Designing an antibody Fv against an archaeal TusA family sulfurtransferase

The site on this TusA family sulfurtransferase from Archaea poses a mixed chemical problem. A methionine-rich loop lies beside helices that carry nonpolar, acidic and basic side chains, and a binder must displace water from this surface while accommodating its charges. All structures and outcomes here are computed, and none is measured.

Target sequence: MVEVLDCKGMMCPMPIVQLAKKMRTMKVGDELELLSDDVGSREDVPSWCQRTGNQLVEAKESGGVFSYRIRKLK

Starting Fv: VH: EVQLVESGAEVVKPGASVKMSCKASGYDLEDYYTHWIKQTPGQGLEWIGAIFALLDRTSYTQKFKVKATLTSDKSSSTAYMQLSSLTSEDSAVYFCARLAKDEHNPESYWGQGTSVTVSS VL: DIVMTQSPASLTVSLGQRATISCRASKSLLKRGNNLLHWYQQRPGQPPKLLIYLASNLESGVPARFNGSGSGTDFTLNIHPVEEEDAATYYCQHSLEFPWTFGSGTKLEIK

Modelled complex:
């Protein structure tokens, strides 16, 4: 089951802070979907995944809302 | 209780470097930008730059890109600023702070300031 | 860089009167319905203290005699009635984009 972390309405860096907090509680192999309407997330989410060694599985945008599916690898 | 405690006053010679510290308590240092601000006696506030450890990201005002280096250490909950090639123009009080940004980060906390005096 | 222009550079006000401080930004600070503009008070020998965030919201513990207004590029801090403890320097600051910048400051004196 993919849990949704809704960060719409939050501006940089808050979506990344919430992502990091949530990932600390997850198991390796788990996935989550991060929702954001902040354009800064387009740079921040991939950067966080690369820095932490977690996988950005999918990134989508529709109607000003960005959706990131992220798999915990570490 | 959120608190920022800065390192003590520094008296240094021209050409030297100084590294000052800002110890955070009451919150996870990684979760917020730590900002650094310069204030010369009788003058205004000058934003130097900020560091966000979760993304290993720093940003500086152009004037300070060579002068200042921002780092942090999660294990000690401490942010650092190093100033290099000091001149008398670097004599000032330096603050570390969390600064108000938006509706999700409306709070502000300031250290007490680190006085740096550059004298020959 | 966004230029923050404060006026006046200093003013002297009698106890109980109104102090008005202006801050103008070189670029609109309005983003997603919020003005990313903040006001700080700095008393001599102390670090700055947040008074007003997002142009008009009073920080906790700040007296109601402080009032922030304005939108976009033009902002005002009003203090009415002015009290002796208000003698300080006031700064506006934007948080729209890096580098963040402060206004040049307004020194308020009480006569």
């Amino acid at each position: 089951m993919v849990e949704v972390l809704d960060c719409k309405g939050m501006m940089c860096p808050m979506p990344i802070v919430q992502l990091a907090k949530k990932m600390r509680t997850m198991k390796v192999g788990d996935e989550l979907e991060l929702l954001s309407d902040d354009v800064g997330s387009r740079e921040d989410v991939p950067s966080w995944c690369q820095r932490t060694g977690n996988q950005l599985v999918e990134a989508k945008e529709s109607g000003g809302v960005f959706s990131y599916r992220i798999r915990k690898l570490k | 209780e959120v608190q920022l405690v800065e390192s003590g006053a520094e008296v240094v010679k021209p050409g030297a470097s100084v590294k000052m510290s800002c110890k955070a308590s009451g919150y996870d240092l990684e979760d917020y930008y730590t900002h650094w601000i310069k204030q010369t006696p009788g003058q205004g506030l000058e934003w130097i730059g900020a560091i966000f450890a979760l993304l290993d990201r720093t940003s500086y005002t152009q004037k300070f890109k060579v002068k200042a280096t921002l780092t942090s250490d999660k294990s000690s909950s401490t942010a650092y600023m190093q100033l290099s090639s000091l001149t008398s123009e670097d004599s000032a009080v330096y603050f570390c702070a969390r600064l108000a940004k938006d509706e999700h980060n409306p709070e502000s906390y300031w250290g007490q300031g680190t006085s740096v005096t550059v004298s020959s | 860089d966004i230029v923050m222009t404060q006026s006046p550079a200093s003013l002297t006000v009698s106890l109980g009167q109104r102090a008005t401080i202006s801050c103008r930004a070189s670029k609109s600070l309005l983003k997603r319905g919020n003005n990313l503009l903040h006001w700080y008070q700095q008393r001599p020998g102390q670090p700055p203290k947040l008074l007003i965030y997002l142009a008009s919201n009073l920080e906790s513990g700040v007296p109601a005699r402080f009032n922030g207004s304005g939108s976009g590029t033009d902002f005002t801090l009003n203090i009415h009635p002015v009290e002796e403890e208000d003698a300080a320097t006031y700064y506006c600051q934007h948080s729209l984009e890096f580098p963040w910048t402060f206004g040049s400051g307004t020194k308020l004196e009480i006569k």

HC and LC mark the binder's heavy and light chains, and residues with neither label belong to the target. Numbering is sequential along each chain and follows no antibody scheme. Each swap is made in the working design, the best so far, which at first is the starting Fv.

Trial 1. When HC L54S is applied, predicted binding weakens sharply. HC Leu54, in CDR-H2, rests against Ile16, Val17 and Ala20, and its backbone hydrogen-bonds to Arg51. With serine, the complex cannot be placed reliably. Serine has the same backbone groups, so the likely cause is the loss of nonpolar bulk against the helix.

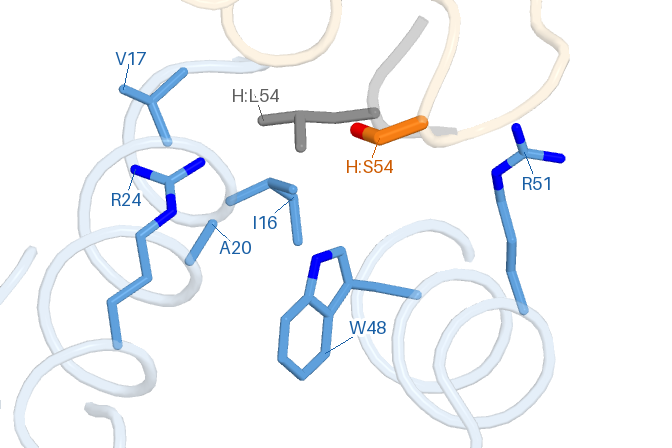
HC L54S, with the old side chain gray, the new one orange, and target Ile16, Val17, Ala20, Arg24, Trp48 and Arg51 blue. In every panel, a dashed line is a polar contact in that particular model; the text goes by what most predictions agree on, which may be fewer bonds.

Trial 2. HC L55Y, compared with the working design, produces far looser predicted binding. HC Leu55, also in CDR-H2, fits among Ile16, Asp44, Ser47 and Trp48. Tyrosine yields no dependable arrangement, perhaps because its long, rigid ring cannot follow the same contours.

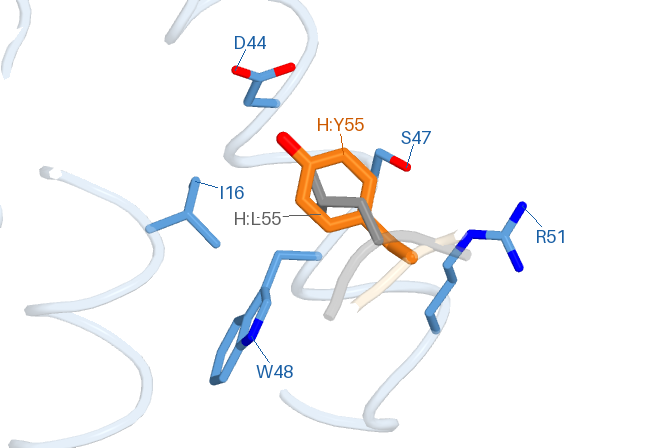
HC L55Y with target Ile16, Asp44, Ser47, Trp48 and Arg51.

Trial 3. For HC D102S, the predicted outcome is a gain of affinity. The CDR-H3 aspartate lies against Met11, which serine only grazes. Elsewhere, HC Glu30 gains a salt bridge to Arg24 and HC Asn105 meets Met14. Removing a charge from beside methionine may lower the cost of shedding water and let the binder settle differently. The swap is carried forward.

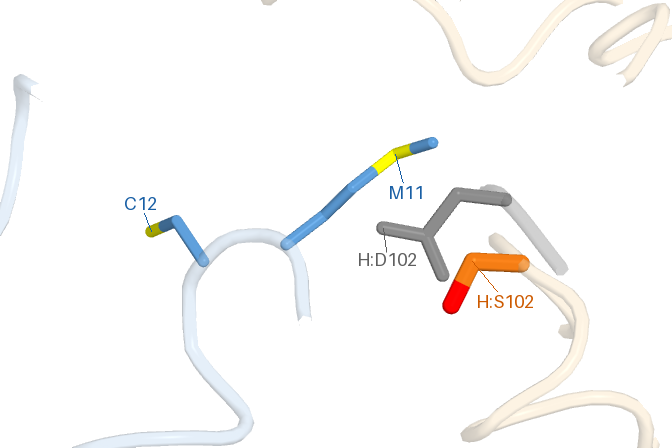
HC D102S with target Met11 and Cys12.

Trial 4. The LC N34Q mutant is expected to bind more avidly than the working design. The CDR-L1 asparagine has no lasting target contact, whereas glutamine, one methylene longer, just reaches Met11. HC Leu54 also gains contact with Trp48, so the benefit may be partly indirect. This swap joins the working design.

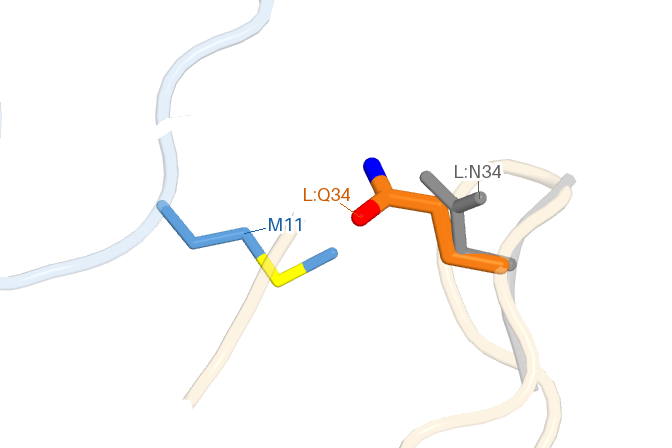
LC N34Q with target Met11.

Trial 5. LC K31L is predicted to be about level with the working design. Both side chains lean on Met11 from CDR-L1, and LC Gln34 now meets it more fully. Lysine probably contributes through its hydrocarbon stem, which leucine can mimic. HC and LC stay as they were.

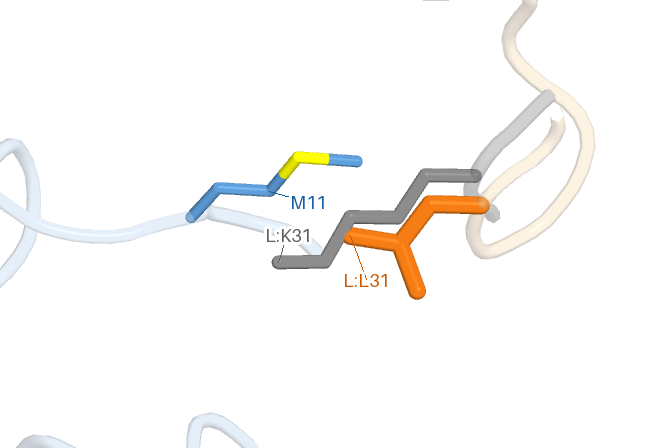
LC K31L with target Met11.

Trial 6. With HC L55F applied, modelled binding weakens greatly. Leucine's fit among Ile16, Asp44, Ser47 and Trp48 gives way to an uncertain placement. Phenylalanine lacks tyrosine's hydroxyl yet also fares badly, which points to the ring's size or shape as the difficulty.

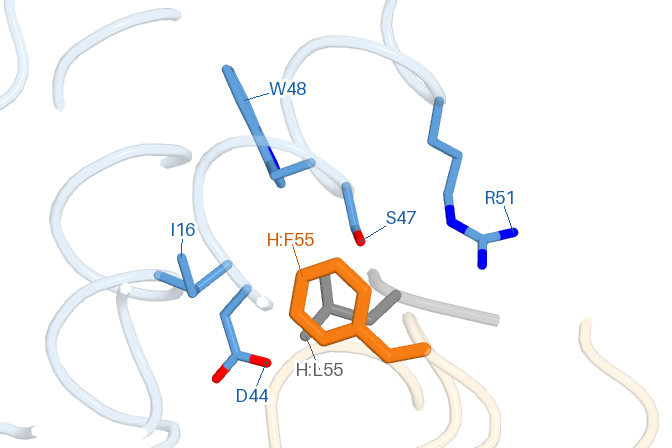
HC L55F with target Ile16, Asp44, Ser47, Trp48 and Arg51.

Trial 7. HC L54F, set against the working design, gives much looser computed binding. HC Leu54 now touches Ile16, Ala20 and Trp48 and retains its backbone bond to Arg51, while phenylalanine gives no trustworthy complex. Together with the serine result, this suggests a space that needs nonpolar filling but has little room for a ring.

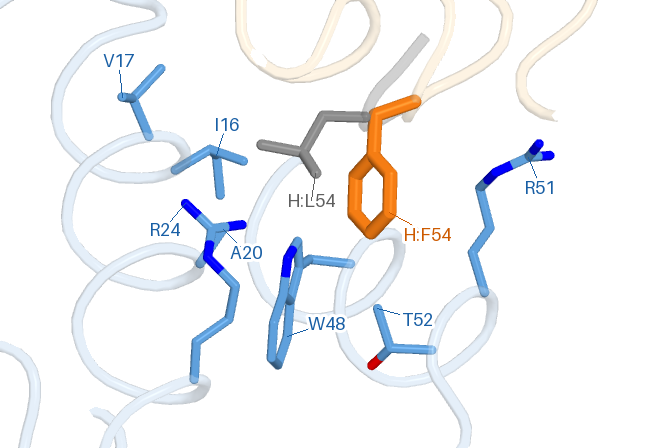
HC L54F with target residues including Ile16, Val17, Ala20, Trp48 and Arg51.

Trial 8. For HC D31Y, the prediction is higher affinity. The CDR-H1 aspartate forms a salt bridge with Arg24. Tyrosine hydrogen-bonds to that arginine and also lies against Val17 and Lys21. HC Leu54 regains Val17 and LC Gln34 settles on Met11, although HC Ala53 loses its backbone hydrogen bond to Arg51. Tyrosine plausibly helps by covering more helix while still offering Arg24 a polar partner. The swap is kept.

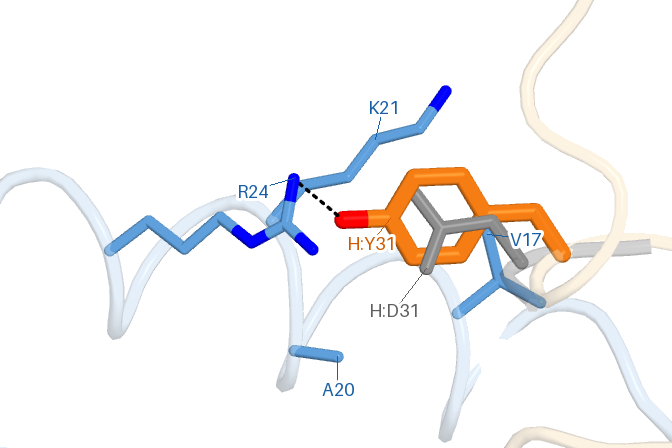
HC D31Y with target Val17, Ala20, Lys21 and Arg24.

Trial 9. The HC D28E mutant is expected to bind much as the working design does. Either acid in this CDR-H1 position pairs with Arg24, so extra length seems to add nothing. Aspartate stays.

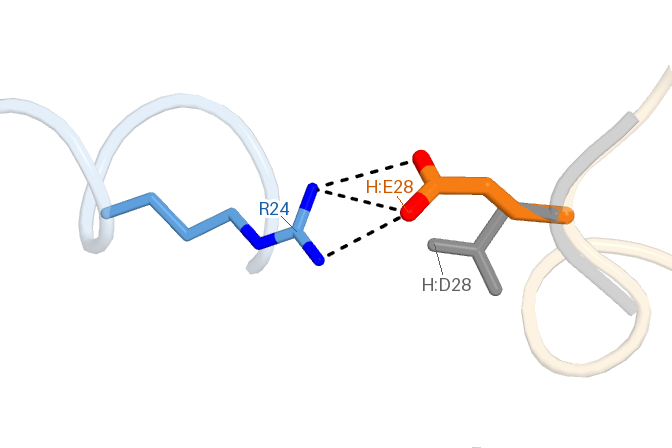
HC D28E with target Arg24.

Trial 10. HC F52K is predicted to be far looser than the working design. HC Phe52, in CDR-H2, covers Pro13, Ile16 and Val17, and the lysine variant has no reliable binding mode. It probably suffers both from losing the ring and from bringing a charge to a nonpolar patch.

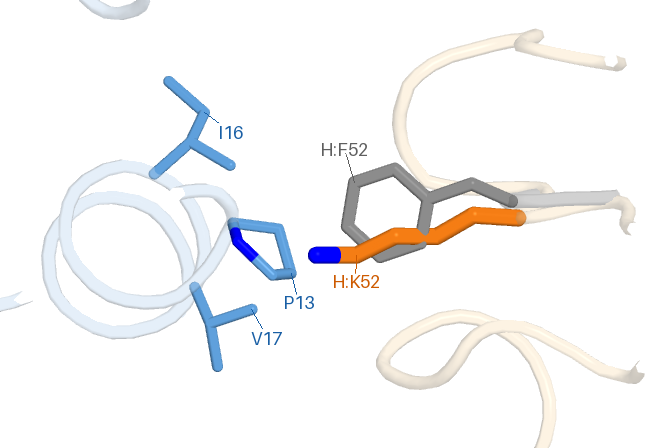
HC F52K laid onto the earlier design's pose, with target Pro13, Ile16 and Val17.

Trial 11. When HC L29F is applied, predicted binding persists about unchanged. Neither side chain at this CDR-H1 position engages the target consistently. The salt bridge from HC Asp28 to Arg24 disappears without evident cost. Leucine is retained.

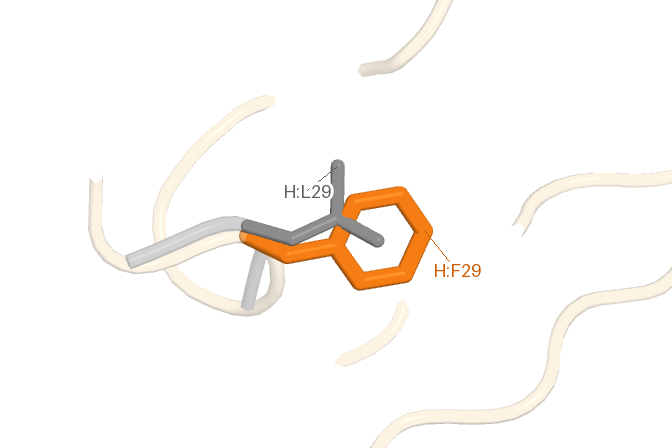
HC L29F, with no target residue close enough to draw.

Trial 12. HC E103S produces modelled binding roughly equivalent to that of the working design. The CDR-H3 glutamate only brushes Gly9, and serine makes no regular contact, so there is apparently little to lose. The swap is not adopted.

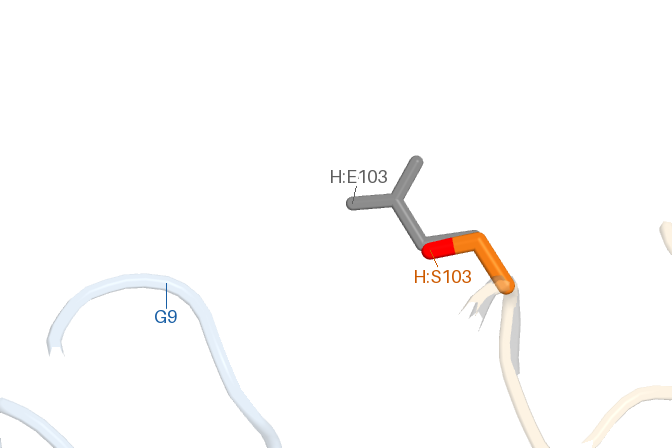
HC E103S with target Gly9.

Trial 13. For HC N105E, the predicted outcome is essentially no change in affinity. Glutamate rests on Met14 as the CDR-H3 asparagine does, and the bridge from HC Asp28 to Arg24 again goes without apparent penalty. A negative charge seems tolerable here, but asparagine stays.

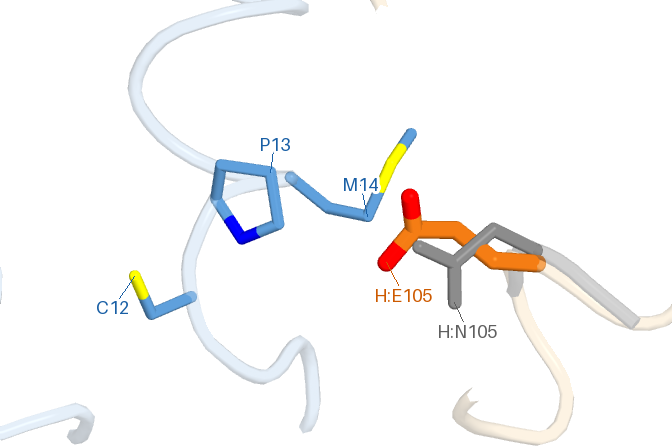
HC N105E with target Cys12, Pro13 and Met14.

Trial 14. The HC N105R mutant is expected to bind far less avidly than the working design. Arginine gives up Met14 and finds no stable partner on the target. HC Lys101 loses its hydrogen bond to the Cys12 backbone, HC Ser102 leaves Met11 as HC Glu103 moves onto it, and HC Asp28 parts from Arg24. The long cationic side chain may unsettle how CDR-H3 sits.

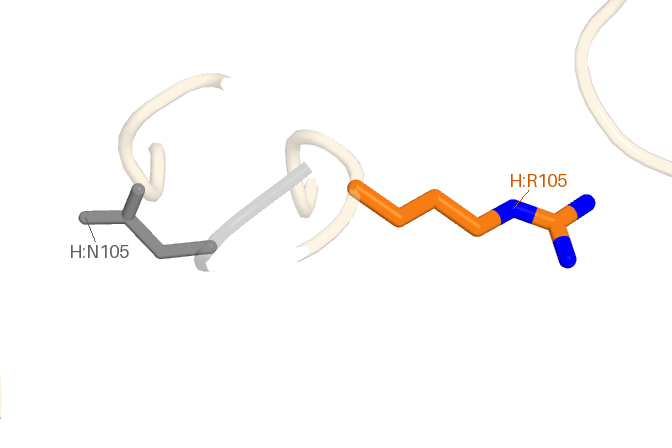
HC N105R, with the old binder laid onto the new pose and no target residue close enough to draw.

Trial 15. HC N105W is computed to be looser than the working design. Tryptophan keeps Met14 and adds Pro13, but HC Phe52 loses Ile16. The bulky indole may win its local contact at the expense of a more valuable fit nearby.

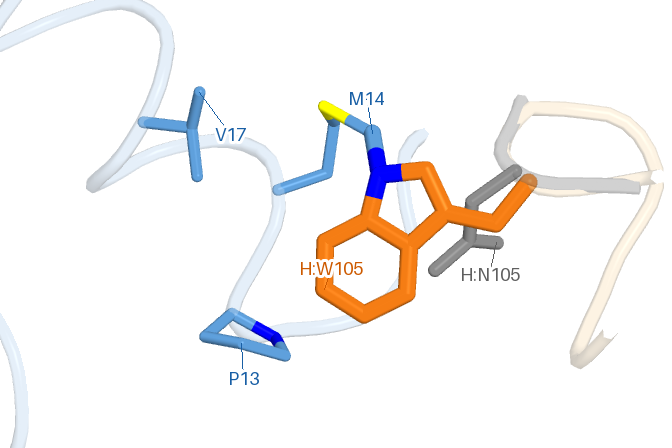
HC N105W with target Pro13, Met14 and Val17.

Trial 16. When HC L55K is applied, predicted binding falls steeply. Where leucine nestles among Ile16, Asp44, Ser47 and Trp48, lysine leaves the complex poorly defined. Although Asp44 could in principle pair with it, a charge beside isoleucine and tryptophan probably costs too much.

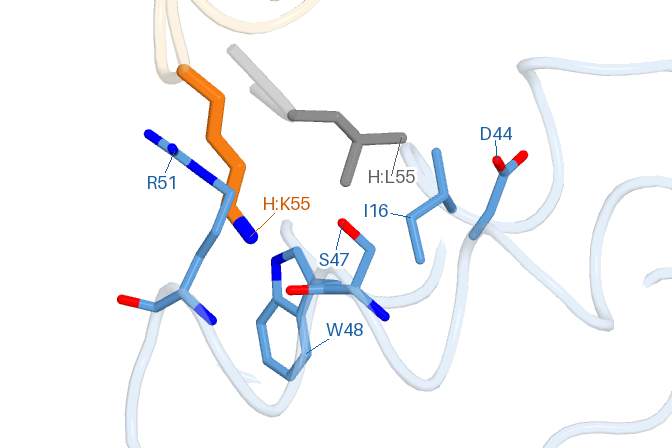
HC L55K laid onto the earlier design's pose, with target Ile16, Asp44, Ser47, Trp48 and Arg51.

Trial 17. HC L55S, compared with the working design, produces far looser modelled binding. Serine loses leucine's hold on Ile16 and Trp48 and only skims Asp44, Ser47 and Arg51. HC Asp56 loses its packing and salt bridge with Arg51, and LC Gln34 draws back from Met11. Since small, charged and aromatic replacements all fare badly, leucine probably matters for both its shape and its hydrophobicity.

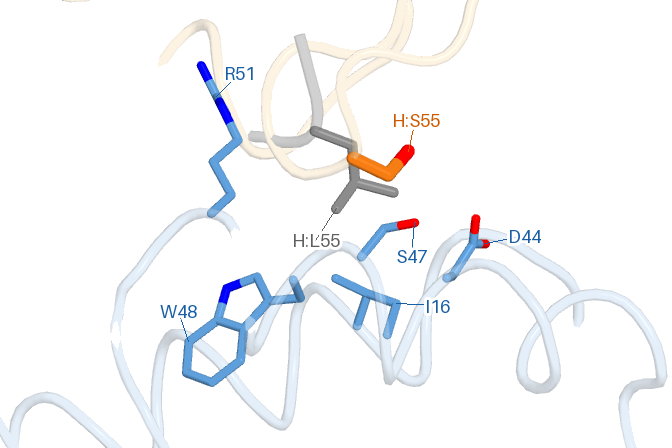
HC L55S with target Ile16, Asp44, Ser47, Trp48 and Arg51.

The best design overall carries HC D102S, LC N34Q and HC D31Y. It is predicted to bind far better than the starting Fv, and its interface is modelled with confidence.

Final Fv: VH: EVQLVESGAEVVKPGASVKMSCKASGYDLEYYYTHWIKQTPGQGLEWIGAIFALLDRTSYTQKFKVKATLTSDKSSSTAYMQLSSLTSEDSAVYFCARLAKSEHNPESYWGQGTSVTVSS VL: DIVMTQSPASLTVSLGQRATISCRASKSLLKRGQNLLHWYQQRPGQPPKLLIYLASNLESGVPARFNGSGSGTDFTLNIHPVEEEDAATYYCQHSLEFPWTFGSGTKLEIK

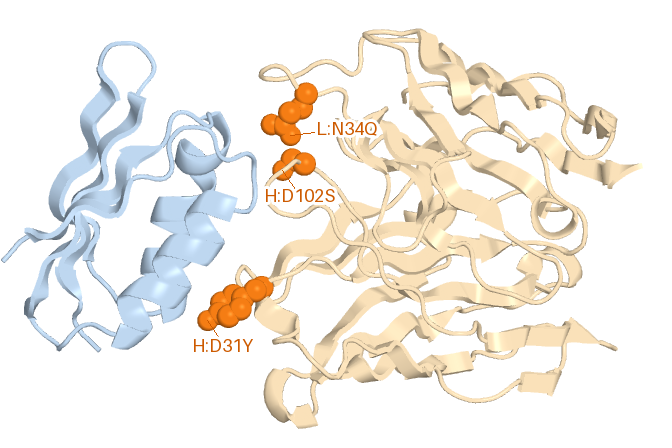
The final complex, with the target pale blue, the binder pale orange and the side chains that differ from the start as orange spheres.

The predictions favor a closely fitted nonpolar core in CDR-H2. HC Phe52 covers Pro13, Ile16 and Val17, while HC Leu54 and HC Leu55 meet Ile16, Trp48 and their neighbours. The swaps to avoid are serine or an aromatic ring in place of either leucine, and lysine at HC 52 or HC 55.

Around that core, they favor tyrosine at HC 31, which spans Val17 and Lys21 and bonds to Arg24, while the salt bridge from HC Asp28 appears dispensable. Beside Met11 they prefer neutral serine to aspartate at HC 102 and glutamine to asparagine at LC 34, and accept lysine or leucine at LC 31. Against Met14, HC 105 does best with a modest polar side chain, asparagine or glutamate, and does poorly with tryptophan and especially arginine. The final model also pairs HC Asp56 with Arg51, HC Arg57 with Asp44 and LC Arg32 with Asp37, though no swap tests those positions directly.